User: The target is a DUF4399 domain-containing protein from Cyanophyceae: MIQKHWLAIPAIAGIALGSQLAQNHLLAHSADGGHSPISESAHHSTVEIPKGQPVPSVNLVVHPDPMDGWNLEVKVANFRFAPERISQKGSLTEGHAHLFVNGRKVTRLYGTWYYLALEPGQHKITVSLNTNQHQSLTHNGQPILDTTIVTVPQR
The starting minibinder has 64 residues: SEVEEYMLRIITLNRVSYRVVKRVVEDTKREEEDDGFDLVMKPIILPRPGYYIAFLLFKRRKEQ

Here is the predicted structure of the unmutated complex.
Amino acid sequence: MIQKHWLAIPAIAGIALGSQLAQNHLLAHSADGGHSPISESAHHSTVEIPKGQPVPSVNLVVHPDPMDGWNLEVKVANFRFAPERISQKGSLTEGHAHLFVNGRKVTRLYGTWYYLALEPGQHKITVSLNTNQHQSLTHNGQPILDTTIVTVPQR
Amino acid sequence: SEVEEYMLRIITLNRVSYRVVKRVVEDTKREEEDDGFDLVMKPIILPRPGYYIAFLLFKRRKEQ
Repeated sequence: MIQKHWLAIPAIAGIALGSQLAQNHLLAHSADGGHSPISESAHHSTVEIPKGQPVPSVNLVVHPDPMDGWNLEVKVANFRFAPERISQKGSLTEGHAHLFVNGRKVTRLYGTWYYLALEPGQHKITVSLNTNQHQSLTHNGQPILDTTIVTVPQR
Repeated sequence: SEVEEYMLRIITLNRVSYRVVKRVVEDTKREEEDDGFDLVMKPIILPRPGYYIAFLLFKRRKEQ
């Protein structure tokens, strides 16, 4: 299958980037997974948001691309993508997101928009919030994440 | 079926310096190594107007 990748972002949440700024992405492929790589990590850890602090949240919106594929919009609140602070002490309100397709980690995200090519069929797409120390954020014992099902039509 | 083939990670970093990109790439490498994957080539970092794209190619490490 020949991968097409181009940036067609109908709405760029990072307006500071300007309309002429384009992200070129190689297509991420979902792979079958009998086991989630996240649950199998020996050093996987979580961090609970303390009471009385603003709670980070994430909302995943999936948009059909006008030409081909899908544009993920990862909306965060009380949280900031912070690649520039990777070598600094962590905070519970900054870090990155992990993108999962059908339970398999595809990449980490440091921005609102991500292009995704999907094969025909049904796909479960999940984004979860993580500190720069790779701890999954939890609130009331639950991971801070959002999941969307995308059905790609057969040709 | 077992997915033991190659795994590609693509990271886009907007409005950051090359130094930050290198640190994110190194941190991603370490995270995936901790998860049982080995880099199979040097990461590729492509400079673009106002952003960078980084490509990391891994292969699942065989346990035994």
Where does it sit?

Expert: Its first strand and helix meet a target strand carrying Lys105 through Arg108, plus nearby Pro83, Ile86, Tyr110 and His134. Structures and mutation effects alike come from computational predictions, not measurements. Each variant is compared with the template, the best design so far.

User: Binder Ile10 makes a backbone hydrogen bond to target Thr107. Weaker or stronger with I10F?

Expert: Neither, as predicted, so the template stays. The pose shifts but keeps that bond, which needs no particular side chain.

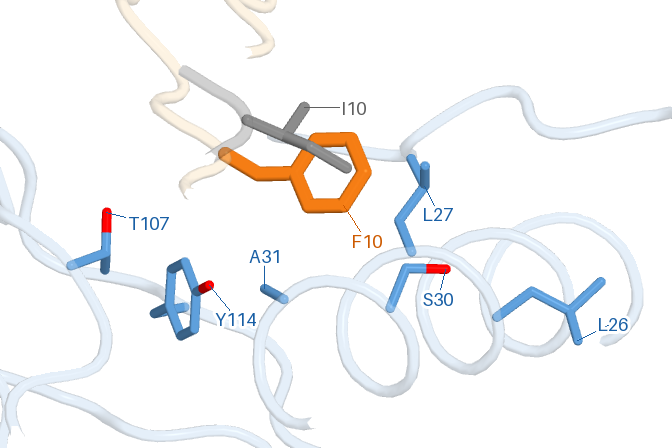
I10F near target Thr107 and Tyr114, with the old side chain gray, the new orange and target residues blue. Dashes in these pictures mark polar contacts in a single prediction; some don't hold up in repeat predictions, and the text doesn't count them.

User: Could V3I/I10A/E32Q weaken the interaction? Besides Ile10's bond, binder Val3 grazes target Asp32, and binder Glu32 forms a salt bridge with target Lys105.

Expert: Yes, weakening is predicted. No reliable pose emerges; neutralizing Glu32 may contribute, but its effect isn't isolated.

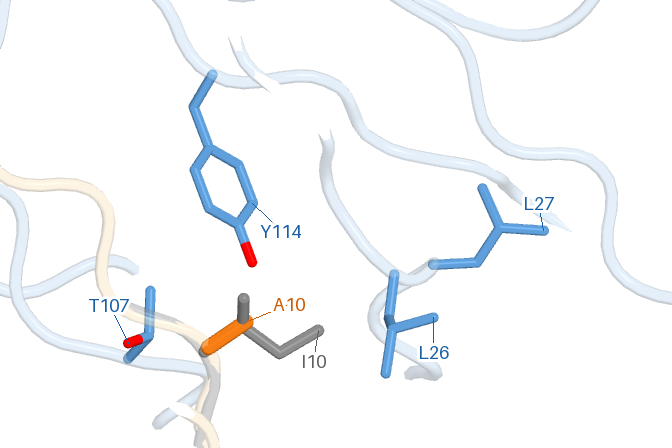
I10A overlaid on the template's pose, near target Thr107 and Tyr114.

User: Is the binder improved by I10A/V16L/E31N? Ile10 bonds to target Thr107, Val16 brushes target Pro83, and Glu31 engages target Lys105, Arg108 and His134.

Expert: It appears not; predicted binding worsens. The placement is uncertain, though neutral asparagine cannot replace Glu31's salt bridges.

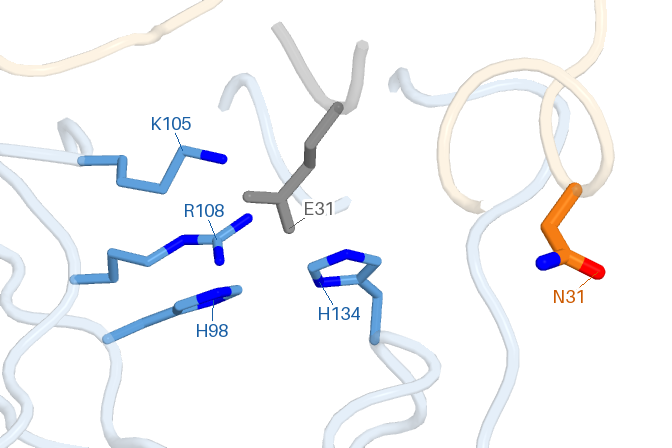
E31N on the template's pose, beside target Lys105, Arg108 and His134.

User: Explain what I11V/V24A/I53M does. Binder Ile11 and Val24 rest against target Tyr110, Val24 also meets target Pro83 and Ile86, and binder Ile53 has no lasting contact.

Expert: It impairs modelled binding, leaving no dependable pose. Smaller side chains at 11 and 24 may underfill this hydrophobic patch.

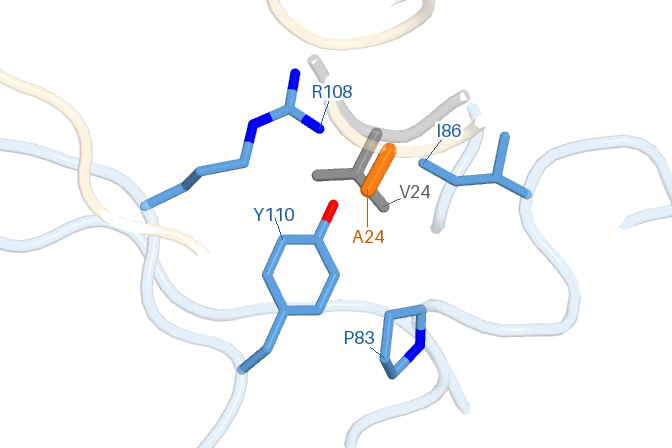
V24A on the template's pose, facing target Pro83, Ile86 and Tyr110.

User: Is T28I/E31N/D35H an upgrade or a downgrade? Binder Thr28 hydrogen-bonds to target Arg108, beside Glu31's salt bridges, while Asp35 skims target Ser41 and Lys105.

Expert: A predicted downgrade. The geometry is unresolved, but removing acids plausibly suits this basic patch poorly.

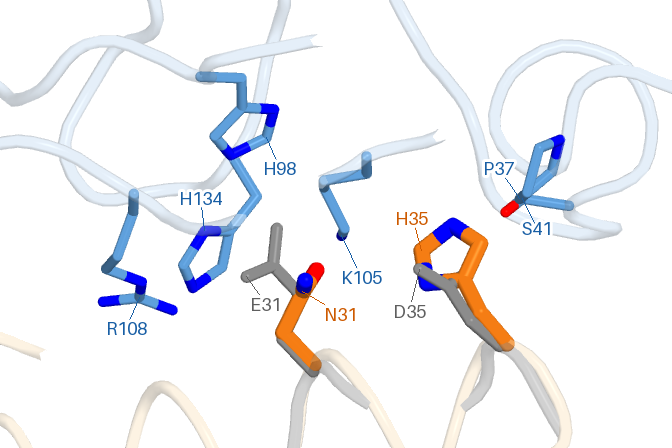
E31N/D35H on the template's pose, near target Ser41, Lys105 and Arg108.

User: Binder Arg15, in a loop, has no consistent target contact. Weaker or stronger with R15Q?

Expert: Neither, by prediction. The pose moves, and glutamine likewise finds no regular partner.

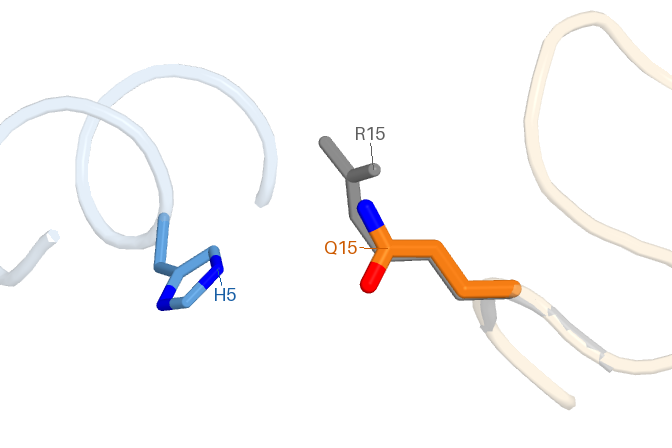
R15Q near target His5, with the old binder overlaid on the new pose.

User: Could L8F/E31R/F55Y weaken binding? Binder Leu8 grazes target Leu26 and Val106, Glu31 pairs with the target's basic patch, and Phe55 lacks stable target contacts.

Expert: Yes, weaker binding is expected, with no trustworthy pose. Arginine might repel target Lys105 and Arg108, although the other mutations could matter too.

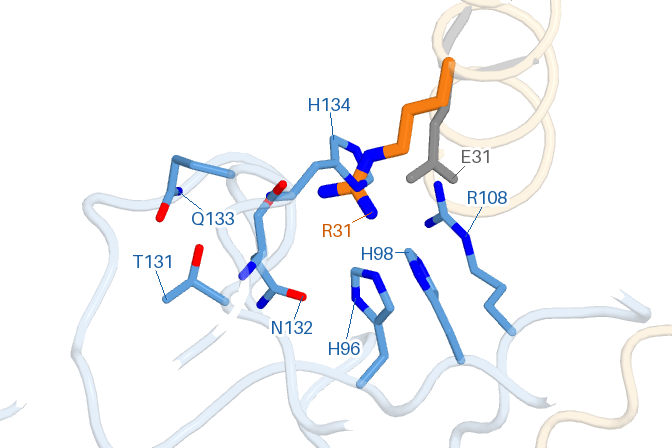
E31R on the template's pose, near target His98, Arg108 and His134.

User: Is the binder improved by I10E, at the position whose backbone bonds to target Thr107?

Expert: It appears so in the prediction, and this becomes the template. The pose shifts and the backbone bond persists; the contacts don't explain the gain.

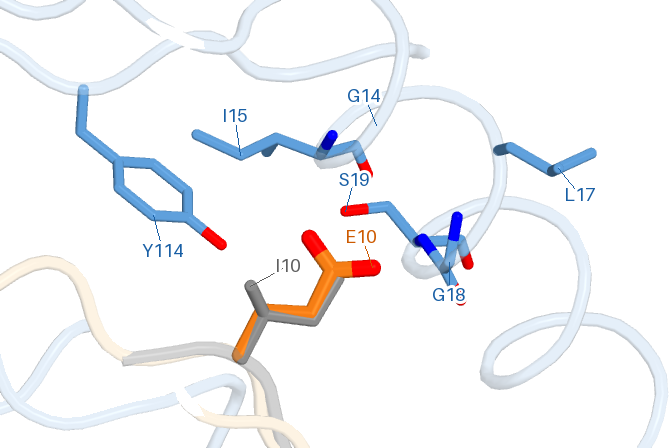
I10E near target Ser19 and Tyr114, with the old binder overlaid on the new pose.

User: Explain what Y6K/R9A/V20L does. Binder Tyr6 brushes target Ala22 and Leu26. Binder Arg9 lies along target Lys105 through Thr107, hydrogen-bonding to that strand's backbone, and Val20 meets target Pro83 and Glu84.

Expert: It greatly impairs predicted binding. No clear pose remains; losing Arg9's long side chain is one possible cause.

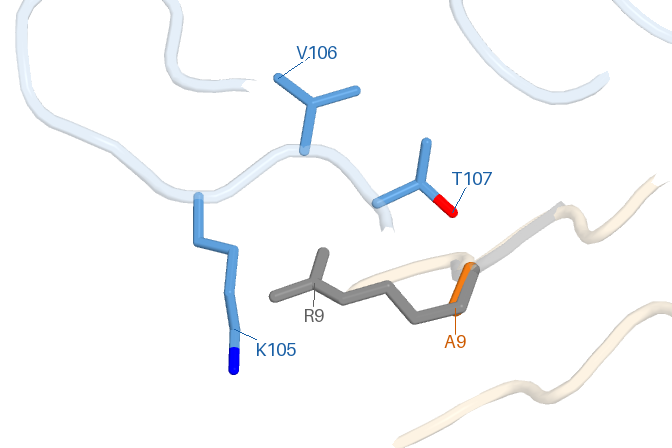
R9A on the template's pose, beside target Lys105, Val106 and Thr107.

User: Is R9L/D27R/M41F an upgrade or a downgrade? Binder Arg9 lines the target strand, Asp27 pairs with target Arg108 and touches target Ile86 and His134, and Met41 has no regular target partner.

Expert: A large computed downgrade, without a credible pose. Reversing Asp27's charge beside target Arg108 is a suspect, though untested alone.

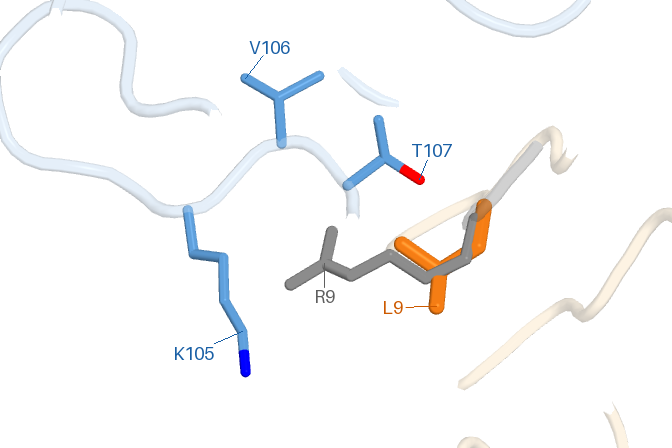
R9L on the template's pose, beside target Lys105, Val106 and Thr107.

User: Weaker or stronger with L8N/R23Y/I53V? Binder Leu8 skims target Ser19 and Val106, Arg23 grazes target Ile86, and Ile53 makes no lasting target contact.

Expert: Much weaker, as modelled, with uncertain placement. Such light contacts don't account for so large a loss.

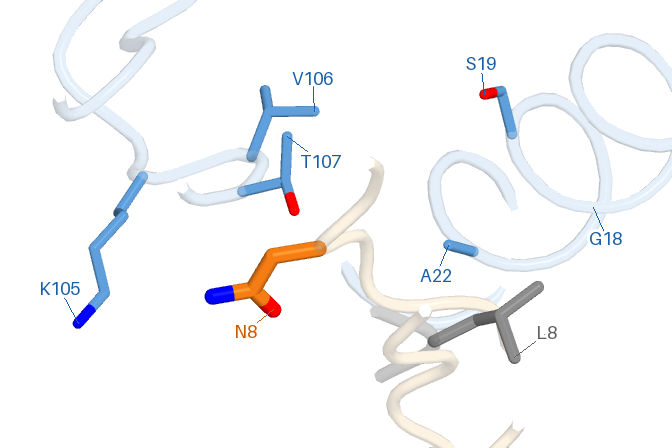
L8N on the template's pose, near target Ser19 and Val106.

User: Could R9I alone weaken the interaction? Binder Arg9 bonds to the backbone of target Lys105 and Val106, but sits near that lysine's positive charge.

Expert: Yes, it is predicted to. Ile9 rests only against target Thr107. In the shifted pose, binder Met7 and Thr28 gain packing against target Val106 and Arg108, respectively. However, binder Glu10 loses its backbone bond, Leu13 leaves target Tyr110, and Val20 leaves target Pro83. Short, branched isoleucine may cover the strand too poorly to hold the alignment.

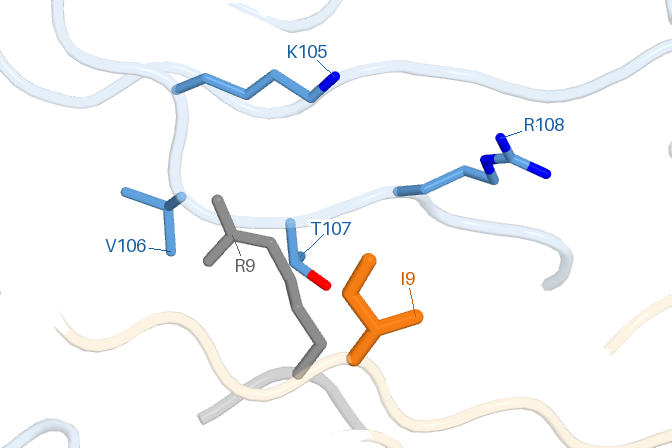
R9I beside target Lys105, Val106 and Thr107.

User: Is the binder improved by E5S? Its Glu5 only brushes target His25.

Expert: It appears not; predicted binding hardly changes. The pose shifts and Ser5 has no stable partner, suggesting that contact matters little.

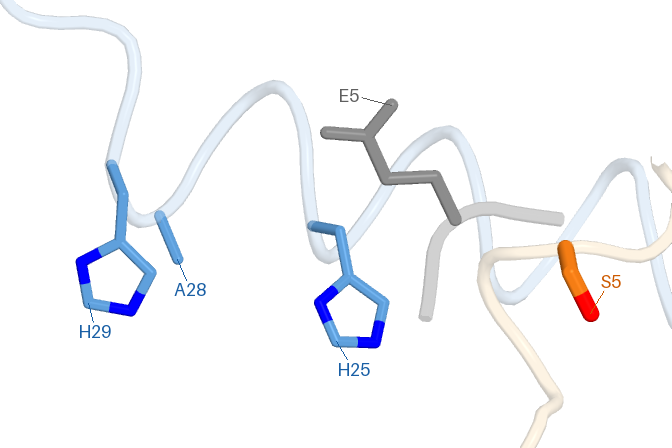
E5S near target His25, Ala28 and His29.

User: Explain what V3E/M7V/Y51F does. Binder Val3 has no consistent contact here, while Met7 and Tyr51 graze target Leu26 and Pro10, respectively.

Expert: It greatly enhances predicted binding and becomes the template. None of the new residues holds a target contact, but the pose shifts and binder Glu31 gains a hydrogen bond to target His98. The benefit may be indirect, and no single mutation can be credited.

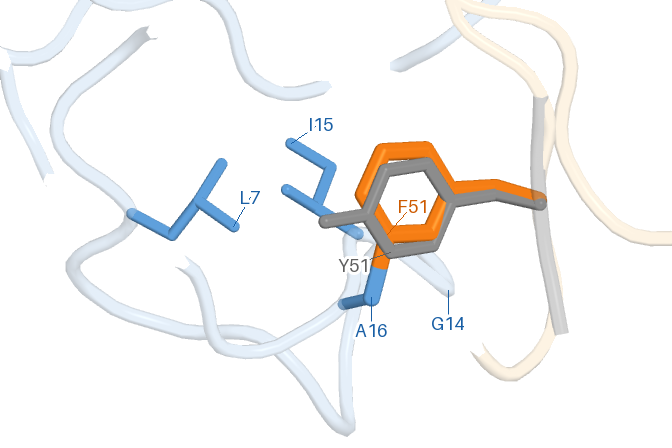
Y51F near target Leu7 and Ile15, with the old binder overlaid on the new pose.

User: Is R9F an upgrade or a downgrade? Binder Arg9 now lies against target Lys105 and bonds to its backbone.

Expert: A predicted upgrade, and it is carried forward. Phe9 spans target Lys105, Val106 and Thr107, though the pose shifts, binder Ile11 leaves target Arg108, and Glu31 loses its salt bridge to target Lys105. A broad ring may cover this strand better than isoleucine, although the templates differ.

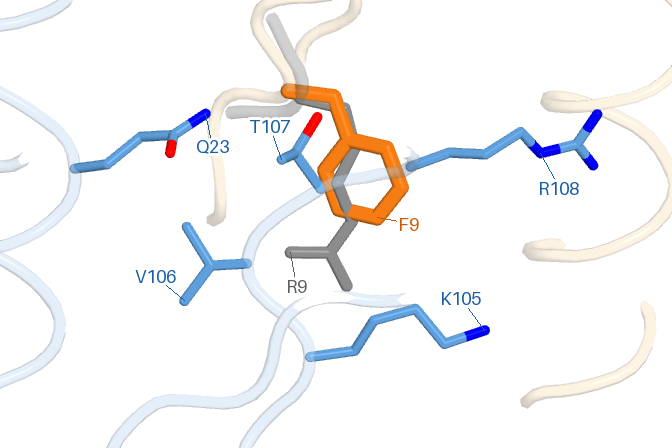
R9F along target Lys105 through Arg108, with the old binder overlaid on the new pose.

User: Binder Thr28 both hydrogen-bonds to and presses against target Arg108. Weaker or stronger with T28V?

Expert: Neither, as computed, so threonine stays. Valine keeps the packing without the hydrogen bond, suggesting the hydroxyl is dispensable.

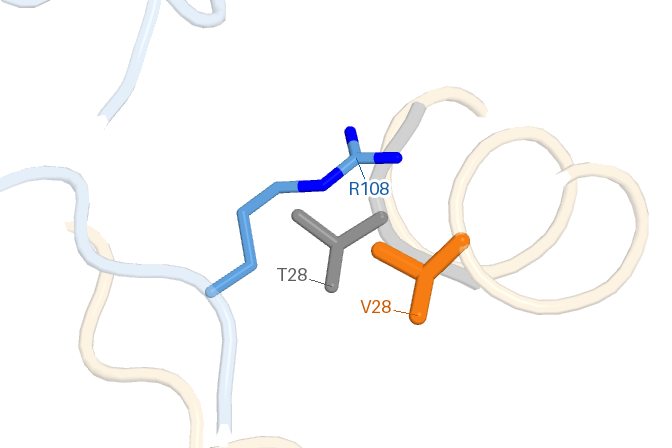
T28V beside target Arg108.

User: Which design comes out best, and what does this target want?

Expert: V3E/M7V/R9F/I10E/Y51F is predicted to bind far better than the start, with a confidently modelled interface: SEEEEYVLFEITLNRVSYRVVKRVVEDTKREEEDDGFDLVMKPIILPRPGFYIAFLLFKRRKEQ

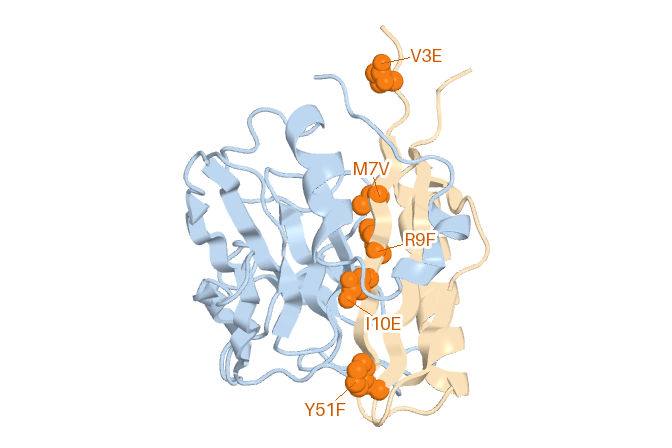
The final complex, with the target pale blue, the binder pale orange and mutated side chains as orange spheres.

The predictions favor an aromatic ring at binder position 9, along target Lys105 through Thr107, and glutamate at 10, whose backbone bonds to that threonine. They also favor V3E/M7V/Y51F as a group. Hydrophobic binder residues Ile11, Leu13, Val20 and Val24 cover the target's Pro83, Ile86 and Tyr110 patch. Acidic binder residues Asp27 and Glu31 engage target Arg108 and His134, while Glu32 and Asp35 pair with target Lys105. Binder position 28 accepts threonine or valine.

The predictions disfavor isoleucine at 9. They also suggest avoiding smaller hydrophobic contacts and neutralized or reversed helix acids, though that evidence comes only from combined mutations.